Mutational analysis of a minibinder against a bacterial putative pterin-4-alpha-carbinolamine dehydratase

The site on this putative pterin-4-alpha-carbinolamine dehydratase posed a mixed chemical problem: a binder had to cover aromatic and aliphatic side chains while accommodating the polar edge of a strand and nearby charges. All structures and binding changes described here were computed, and none was measured in the laboratory.

Target sequence: MPEAEASVRISAVPGWLLEEGGGGIRREFRFRNFADAIGFAVRVGGIAEIEGHHPDLSVGWGYCTVRFRTHAVRGLHENDFIMAAKVDRLLP

Starting binder sequence: QFDDFDDDDLNPNAEHHEPTITSEVMRKAIRLARKETGSDDPELGEAYLMRALALQLLEEHLDDPAFVKALSRIIRRQKKKIKKLKAKQ

The two are predicted to dock like this:
Amino acid sequence: MPEAEASVRISAVPGWLLEEGGGGIRREFRFRNFADAIGFAVRVGGIAEIEGHHPDLSVGWGYCTVRFRTHAVRGLHENDFIMAAKVDRLLP
Amino acid sequence: QFDDFDDDDLNPNAEHHEPTITSEVMRKAIRLARKETGSDDPELGEAYLMRALALQLLEEHLDDPAFVKALSRIIRRQKKKIKKLKAKQ
């Protein structure tokens, strides 16, 4: 995906950051404690399995960082932004 | 501002190795959870997935008492939840 197109699409998913070089998108989600962060990661994993597109996840004390990219196109694809929007819907 | 921590999450050590859940780790946990669930009950499946993932992360962080405590608590809670959900079937 061209970098100019990625810049337009990122505005449709507020809170997600476009990575340097356009290689991926990521967002850090905040929670009260570690257990809630792990619970969120589990829900993201469930959606990812249904949709067939898995993120990279990092879980820390009160946060979960979700990163999407598409290896087949060496960067970003429309599905990365679709998945980001689906992950955002997990928030209360 | 993503550097705020809850008091429950405070760790006396300044350095921490964060648990990482790769797609490989997540897919393995999902496969195991599907086997153990044995049904299409989404609530039961989620509880098994939470347990399977916590067990995998525990193996990676056995030398970190804060993570051992947190992950063990998660595993224990999911065991109780699974027992309750199976009694409803």

The 89-residue binder paired a short strand with the target's strand and laid three helices against the surrounding surface. Each trial mutated the best design so far, termed the parent.

Trial 1. L71F gave a binder predicted to be much looser than the parent. Leu71, in the binder's third helix, had packed against target Phe34, whereas the variant could not be placed reliably. Phenylalanine kept the nonpolar character, so its larger, rigid ring was the likely obstacle.

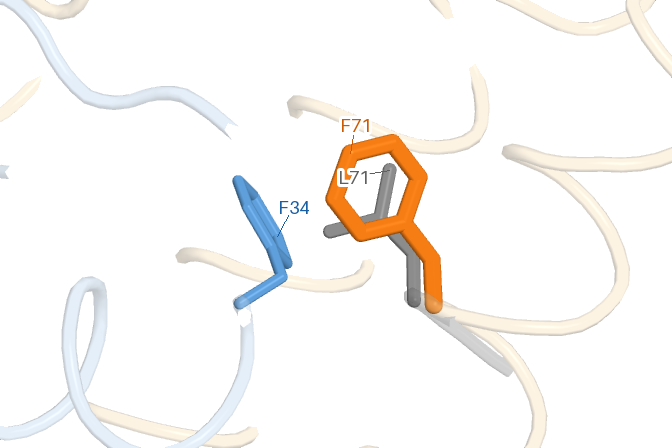
L71F beside target Phe34, with the old side chain in gray, the new one in orange and target residues in blue. Each close-up shows one of several predicted models, with close polar atoms joined by dashes; some don't hold up in repeat predictions, and the text doesn't count them.

Trial 2. Under I74S, predicted affinity fell sharply. Ile74, in the same helix, had rested on target Phe34, Ala35 and Ile38, and no dependable binding mode remained without it. Serine was probably too small and polar to cover this hydrophobic patch.

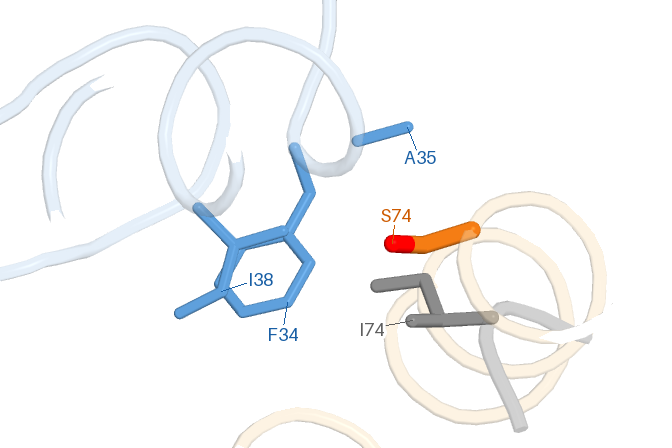
I74S with target Phe34, Ala35 and Ile38.

Trial 3. The computed effect of E46Q on binding was strongly detrimental. Both side chains, in the binder's second helix, only grazed target Val42 and Arg43, so the contacts did not explain the loss. Removing a negative charge near Arg43 may have weakened a longer-range attraction.

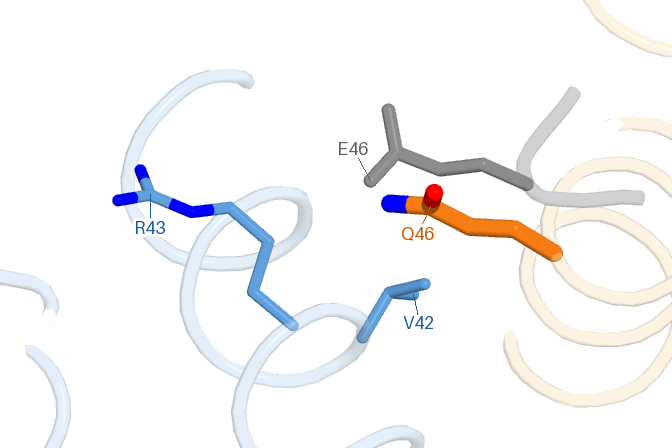
E46Q with target Val42 and Arg43.

Trial 4. By the model's reckoning, the D4E variant bound about as well as the parent, which was retained. Asp4, in the binder's N-terminal loop, had no stable target contact. The longer glutamate kept the charge and merely brushed target Asn33.

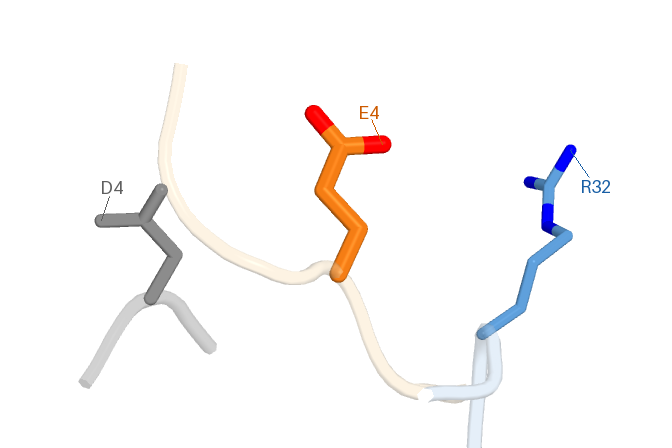
D4E near target Arg32, with the old binder overlaid on the new pose.

Trial 5. D4W was expected to make the binder inferior to the parent. Neither residue held a lasting contact with the target, leaving the cause unclear. Since glutamate had been tolerated, the lost charge or an exposed indole ring may have been responsible.

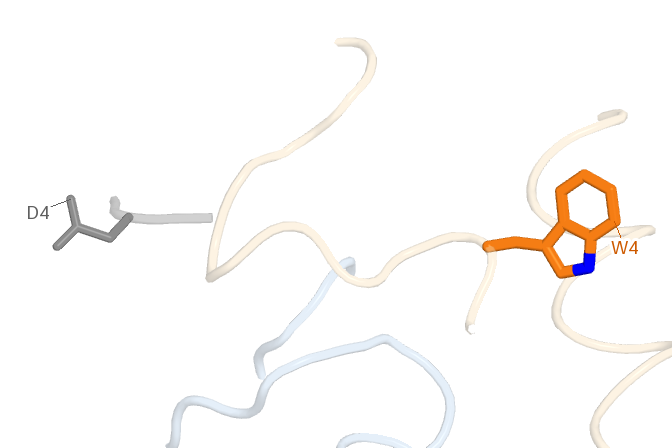
D4W, with the old binder overlaid on the new pose and no target residue near enough to draw.

Trial 6. L57E/A70N produced a far looser binder in the prediction, with an uncertain pose. Binder Leu57, in the second helix, had lightly touched target Ile38, and Ala70, in the third, had packed on target Phe34 and Trp61. Both mutations brought polar groups into nonpolar surroundings, and their effects could not be separated.

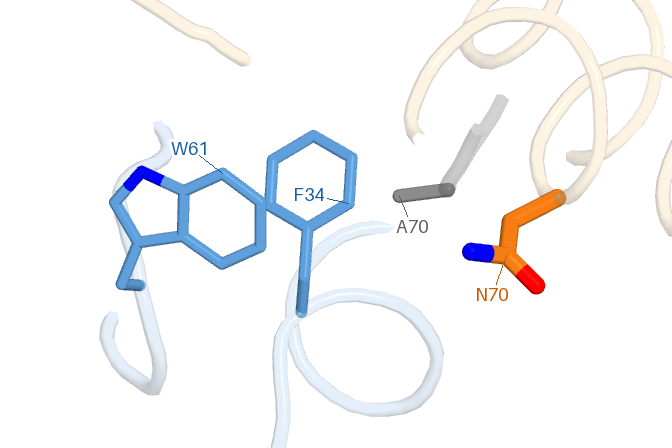
A70N with target Phe34 and Trp61, the variant overlaid on the earlier design's pose.

Trial 7. With L71A, modelled affinity dropped steeply. The packing of Leu71 on target Phe34 gave way to an unreliable pose, possibly because alanine left a cavity. Together with L71F, this suggested a narrow size requirement.

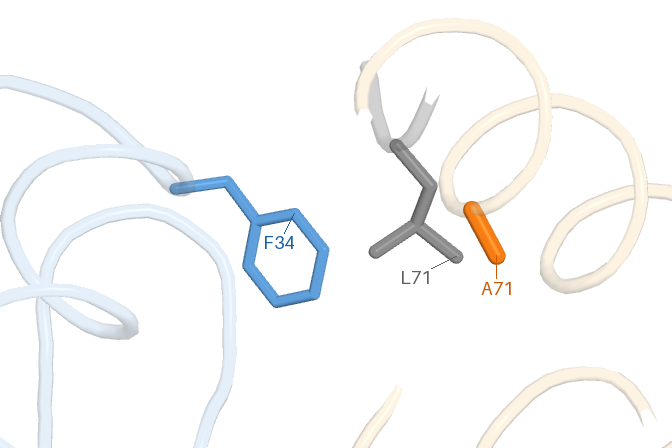
L71A beside target Phe34.

Trial 8. The predicted effect of T20Q/R27Q was favorable, and this variant became the parent. Thr20, in the binder's strand, had only skimmed target Leu57 and Ser58, whereas Gln20 packed on Ser58 and hydrogen-bonded to it. Position 27, in the first helix, lay against target His54 both before and after. Glutamine's longer reach at position 20 offered a plausible explanation, but neither mutation was tested alone.

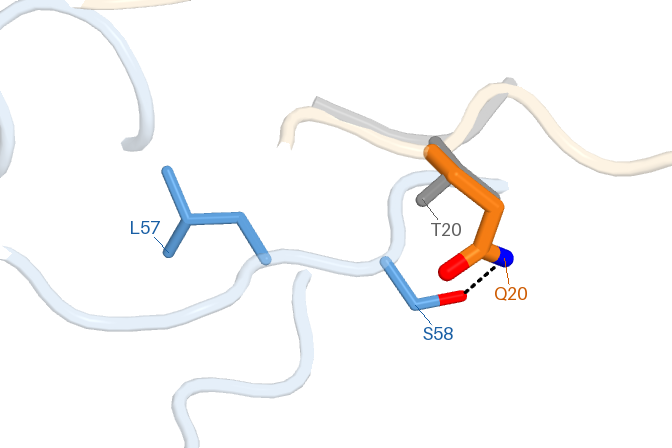
T20Q with target Leu57 and Ser58.

Trial 9. The model rated S23N a weaker binder than the parent. Ser23, in the first helix, had packed on target His54, and asparagine added a hydrogen bond to that contact. Binder Glu46 also gained a salt bridge to target Arg43, but binder Gln20 and Arg34 lost their packing on target Ser58 and Glu49, respectively. The extra bulk may have shifted the binder at a cost the new bonds did not repay.

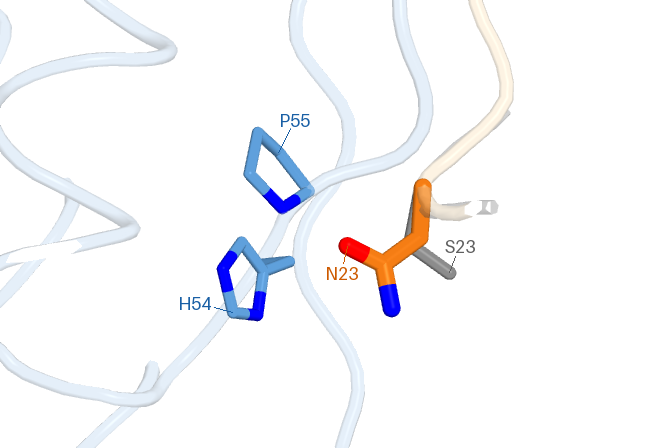
S23N with target His54 and Pro55.

Trial 10. L10D/S23Y was predicted to leave the binder inferior to the parent. Loop residue Leu10 had lacked a steady contact, and Asp10 just reached target Phe34 and Trp61. Tyr23 still lay on target His54, while binder Gln27 exchanged its packing there for hydrogen bonds to His54 and Glu49. Binder Arg34 stopped packing on Glu49. Crowding at position 23 would fit trial 9, although a charge beside aromatic rings could also have contributed.

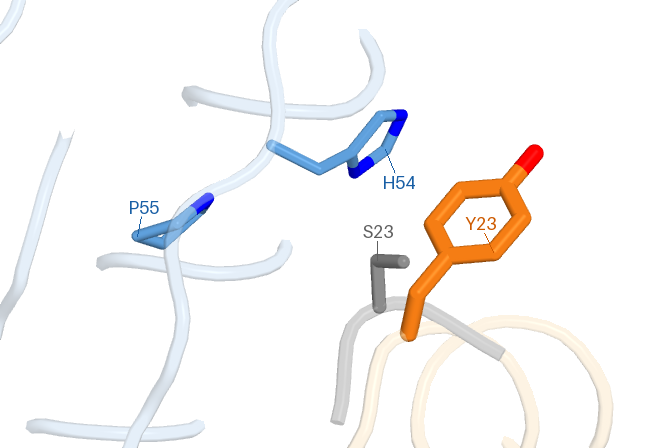
S23Y with target His54 and Pro55.

Trial 11. I30M/F67A yielded a much looser binder in the calculation, with no trustworthy pose. Ile30, in the first helix, had packed on target Glu49, and Phe67, in the third, on target Phe34 and Trp61. Removing a ring from this aromatic cluster seemed the likelier cause, but the pair did not isolate it.

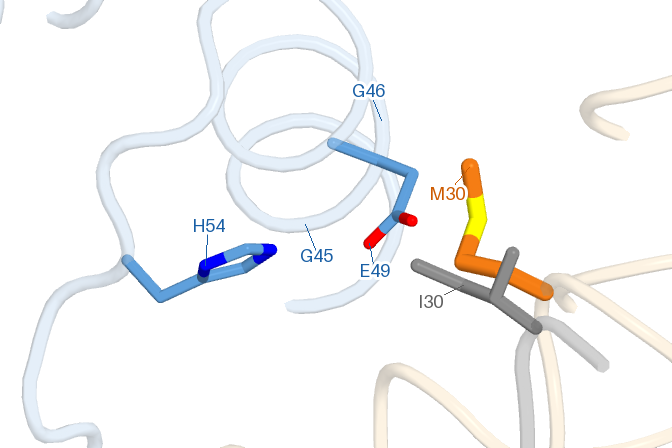
I30M with target Gly45, Gly46, Glu49 and His54.

Trial 12. Under I21L, expected affinity decreased greatly, and the binder could no longer be positioned with confidence. Ile21, in the strand, had formed a backbone hydrogen bond with target Leu57 and packed on Leu57 and Val59. Leucine has the same volume, which pointed to shape: isoleucine's beta-branch favors strands and may have fitted this surface more closely.

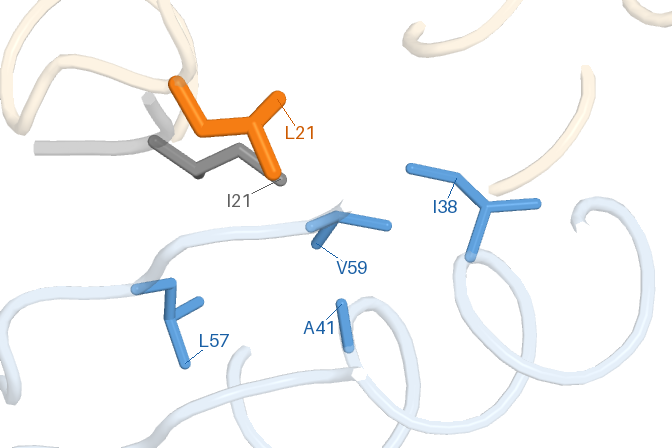
I21L with target Ile38, Ala41, Leu57 and Val59.

Trial 13. The modelled effect of L57K was severely detrimental, leaving no credible pose. Binder Leu57 had made only marginal contact with target Ile38, too little to explain so large a loss. Both charges tried here had now accompanied large losses, suggesting that the leucine supported the binder's core or the nonpolar environment of the interface.

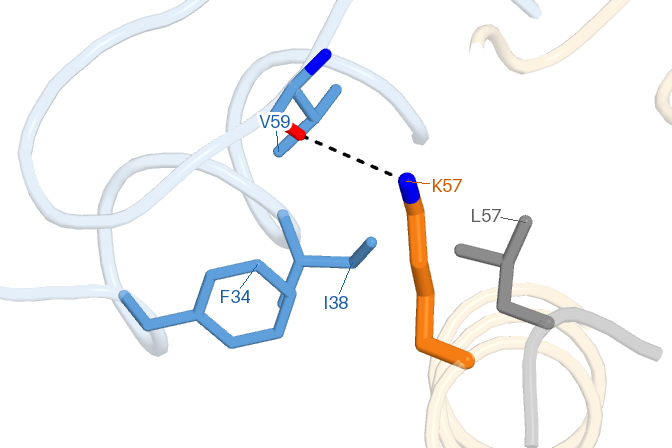
L57K with target Phe34, Ile38 and Val59.

Trial 14. According to the model, E18V/A66W bound far more weakly than the parent. Glu18, just before the binder's strand, had hydrogen-bonded to target Ser58 and Tyr63, whereas valine only packed on these residues and Val59. In the third helix, Trp66 kept alanine's contact with target Trp61 and also reached Phe34. Binder Pro19 left Phe34, and binder Arg34 lost its packing and salt bridge with target Glu49, although Glu46 gained a bridge to target Arg43. Lost hydrogen bonds, displacement by the bulky tryptophan, or both could have been responsible.

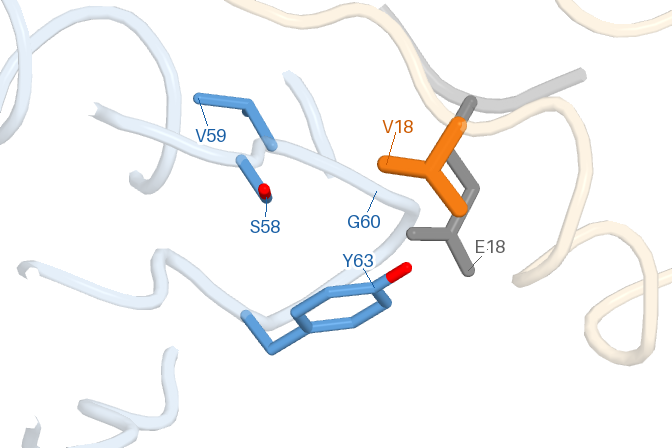
E18V with target Ser58, Val59, Gly60 and Tyr63.

Trial 15. I74V was predicted to make the binder far inferior to the parent. Valine kept the contact with target Ala35 but lost those with Phe34 and Ile38. As it is nonpolar and just one carbon smaller, the position apparently needed isoleucine's full reach, which serine had also lacked.

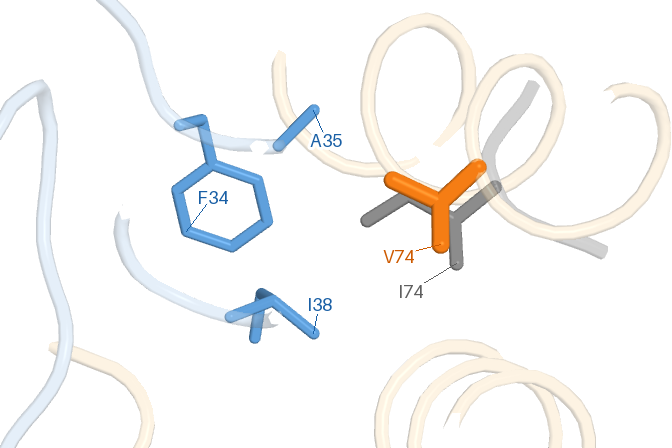
I74V with target Phe34, Ala35 and Ile38.

Trial 16. S23A gave a binder predicted to be tighter than the parent, and was carried forward. Alanine packed on target His54 as serine had, and binder Arg34 lost its packing on target Glu49 but kept the salt bridge. No new contact explained the gain. A small, helix-favoring side chain may have suited this close approach, consistent with the losses seen in the asparagine and tyrosine variants.

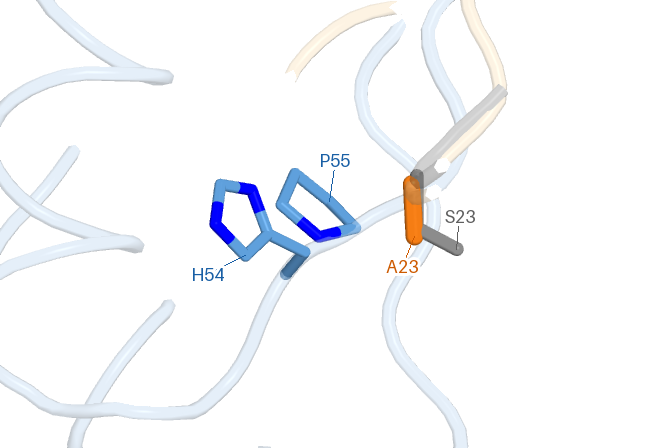
S23A with target His54 and Pro55.

Trial 17. With P19L, computed affinity rose, and this variant became the parent. Like proline, Leu19 in the strand packed on target Phe34 and made a backbone hydrogen bond with Val59. Binder His17 gained contact with target Trp61, while Ala70 lost it and Glu18 gave up its hydrogen bond to target Ser58. Leucine may have filled the space beside Phe34 better or relaxed the strand's backbone.

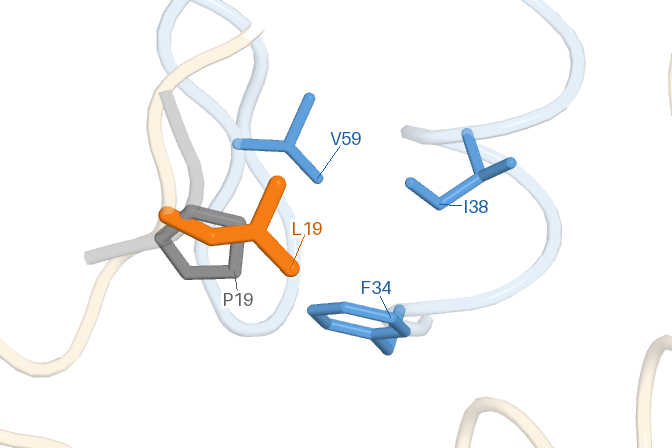
P19L with target Phe34, Ile38 and Val59.

Trial 18. The predicted effect of L71Q was highly detrimental. Glutamine scarcely touched target Phe34, on which leucine had packed. Binder His17 and Ala66 also lost contact with target Trp61, and Met26 with His54, while Glu18 gained packing on Ser58. Larger, smaller and polar replacements had all fared poorly, implying that both the shape and the hydrophobicity of leucine mattered.

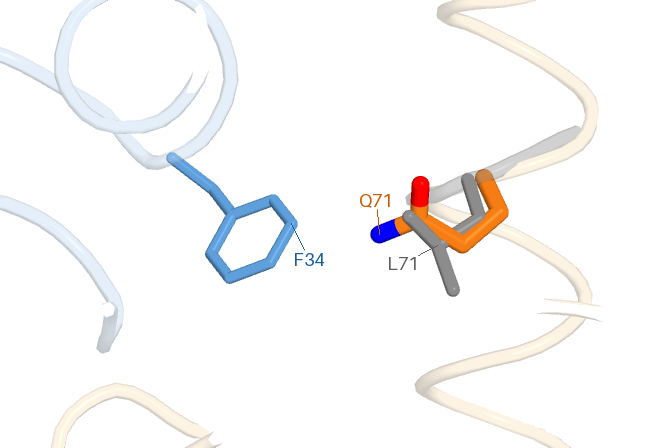
L71Q beside target Phe34.

The best design came from trial 17 and carried P19L/T20Q/S23A/R27Q. It was predicted to bind far better than the starting design, with a confidently modelled interface.

Final binder sequence: QFDDFDDDDLNPNAEHHELQITAEVMQKAIRLARKETGSDDPELGEAYLMRALALQLLEEHLDDPAFVKALSRIIRRQKKKIKKLKAKQ

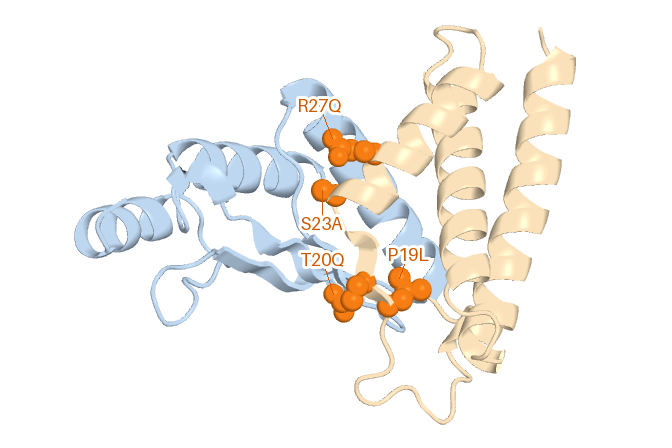
The final complex, with the target in pale blue, the binder in pale orange and side chains that differ from the start as orange spheres.

Overall, the predictions favored closely fitted nonpolar side chains around target Phe34, Ala35 and Ile38: leucine at binder positions 19 and 71, isoleucine at 74, and a supporting leucine at 57. Binder Phe67, Ala66 and Ala70 completed the cover of Phe34 and Trp61, though they were only mutated alongside other positions. Binder Leu49 and Met50 lay on target Val42 and were untested.

Along the target's strand, the predictions favored backbone pairing through binder positions 19 and 21, with isoleucine at 21. The preferred design also had hydrogen bonds from binder Glu18 to target Tyr63 and from Gln20 to Ser58, a small alanine at 23 against target His54, an acidic Glu46 near target Arg43, and a salt bridge from binder Arg34 to target Glu49. The changes to avoid, by these predictions, were polar or charged groups in the hydrophobic patch, added bulk at position 23, and even conservative substitutions at 21, 46, 71 and 74.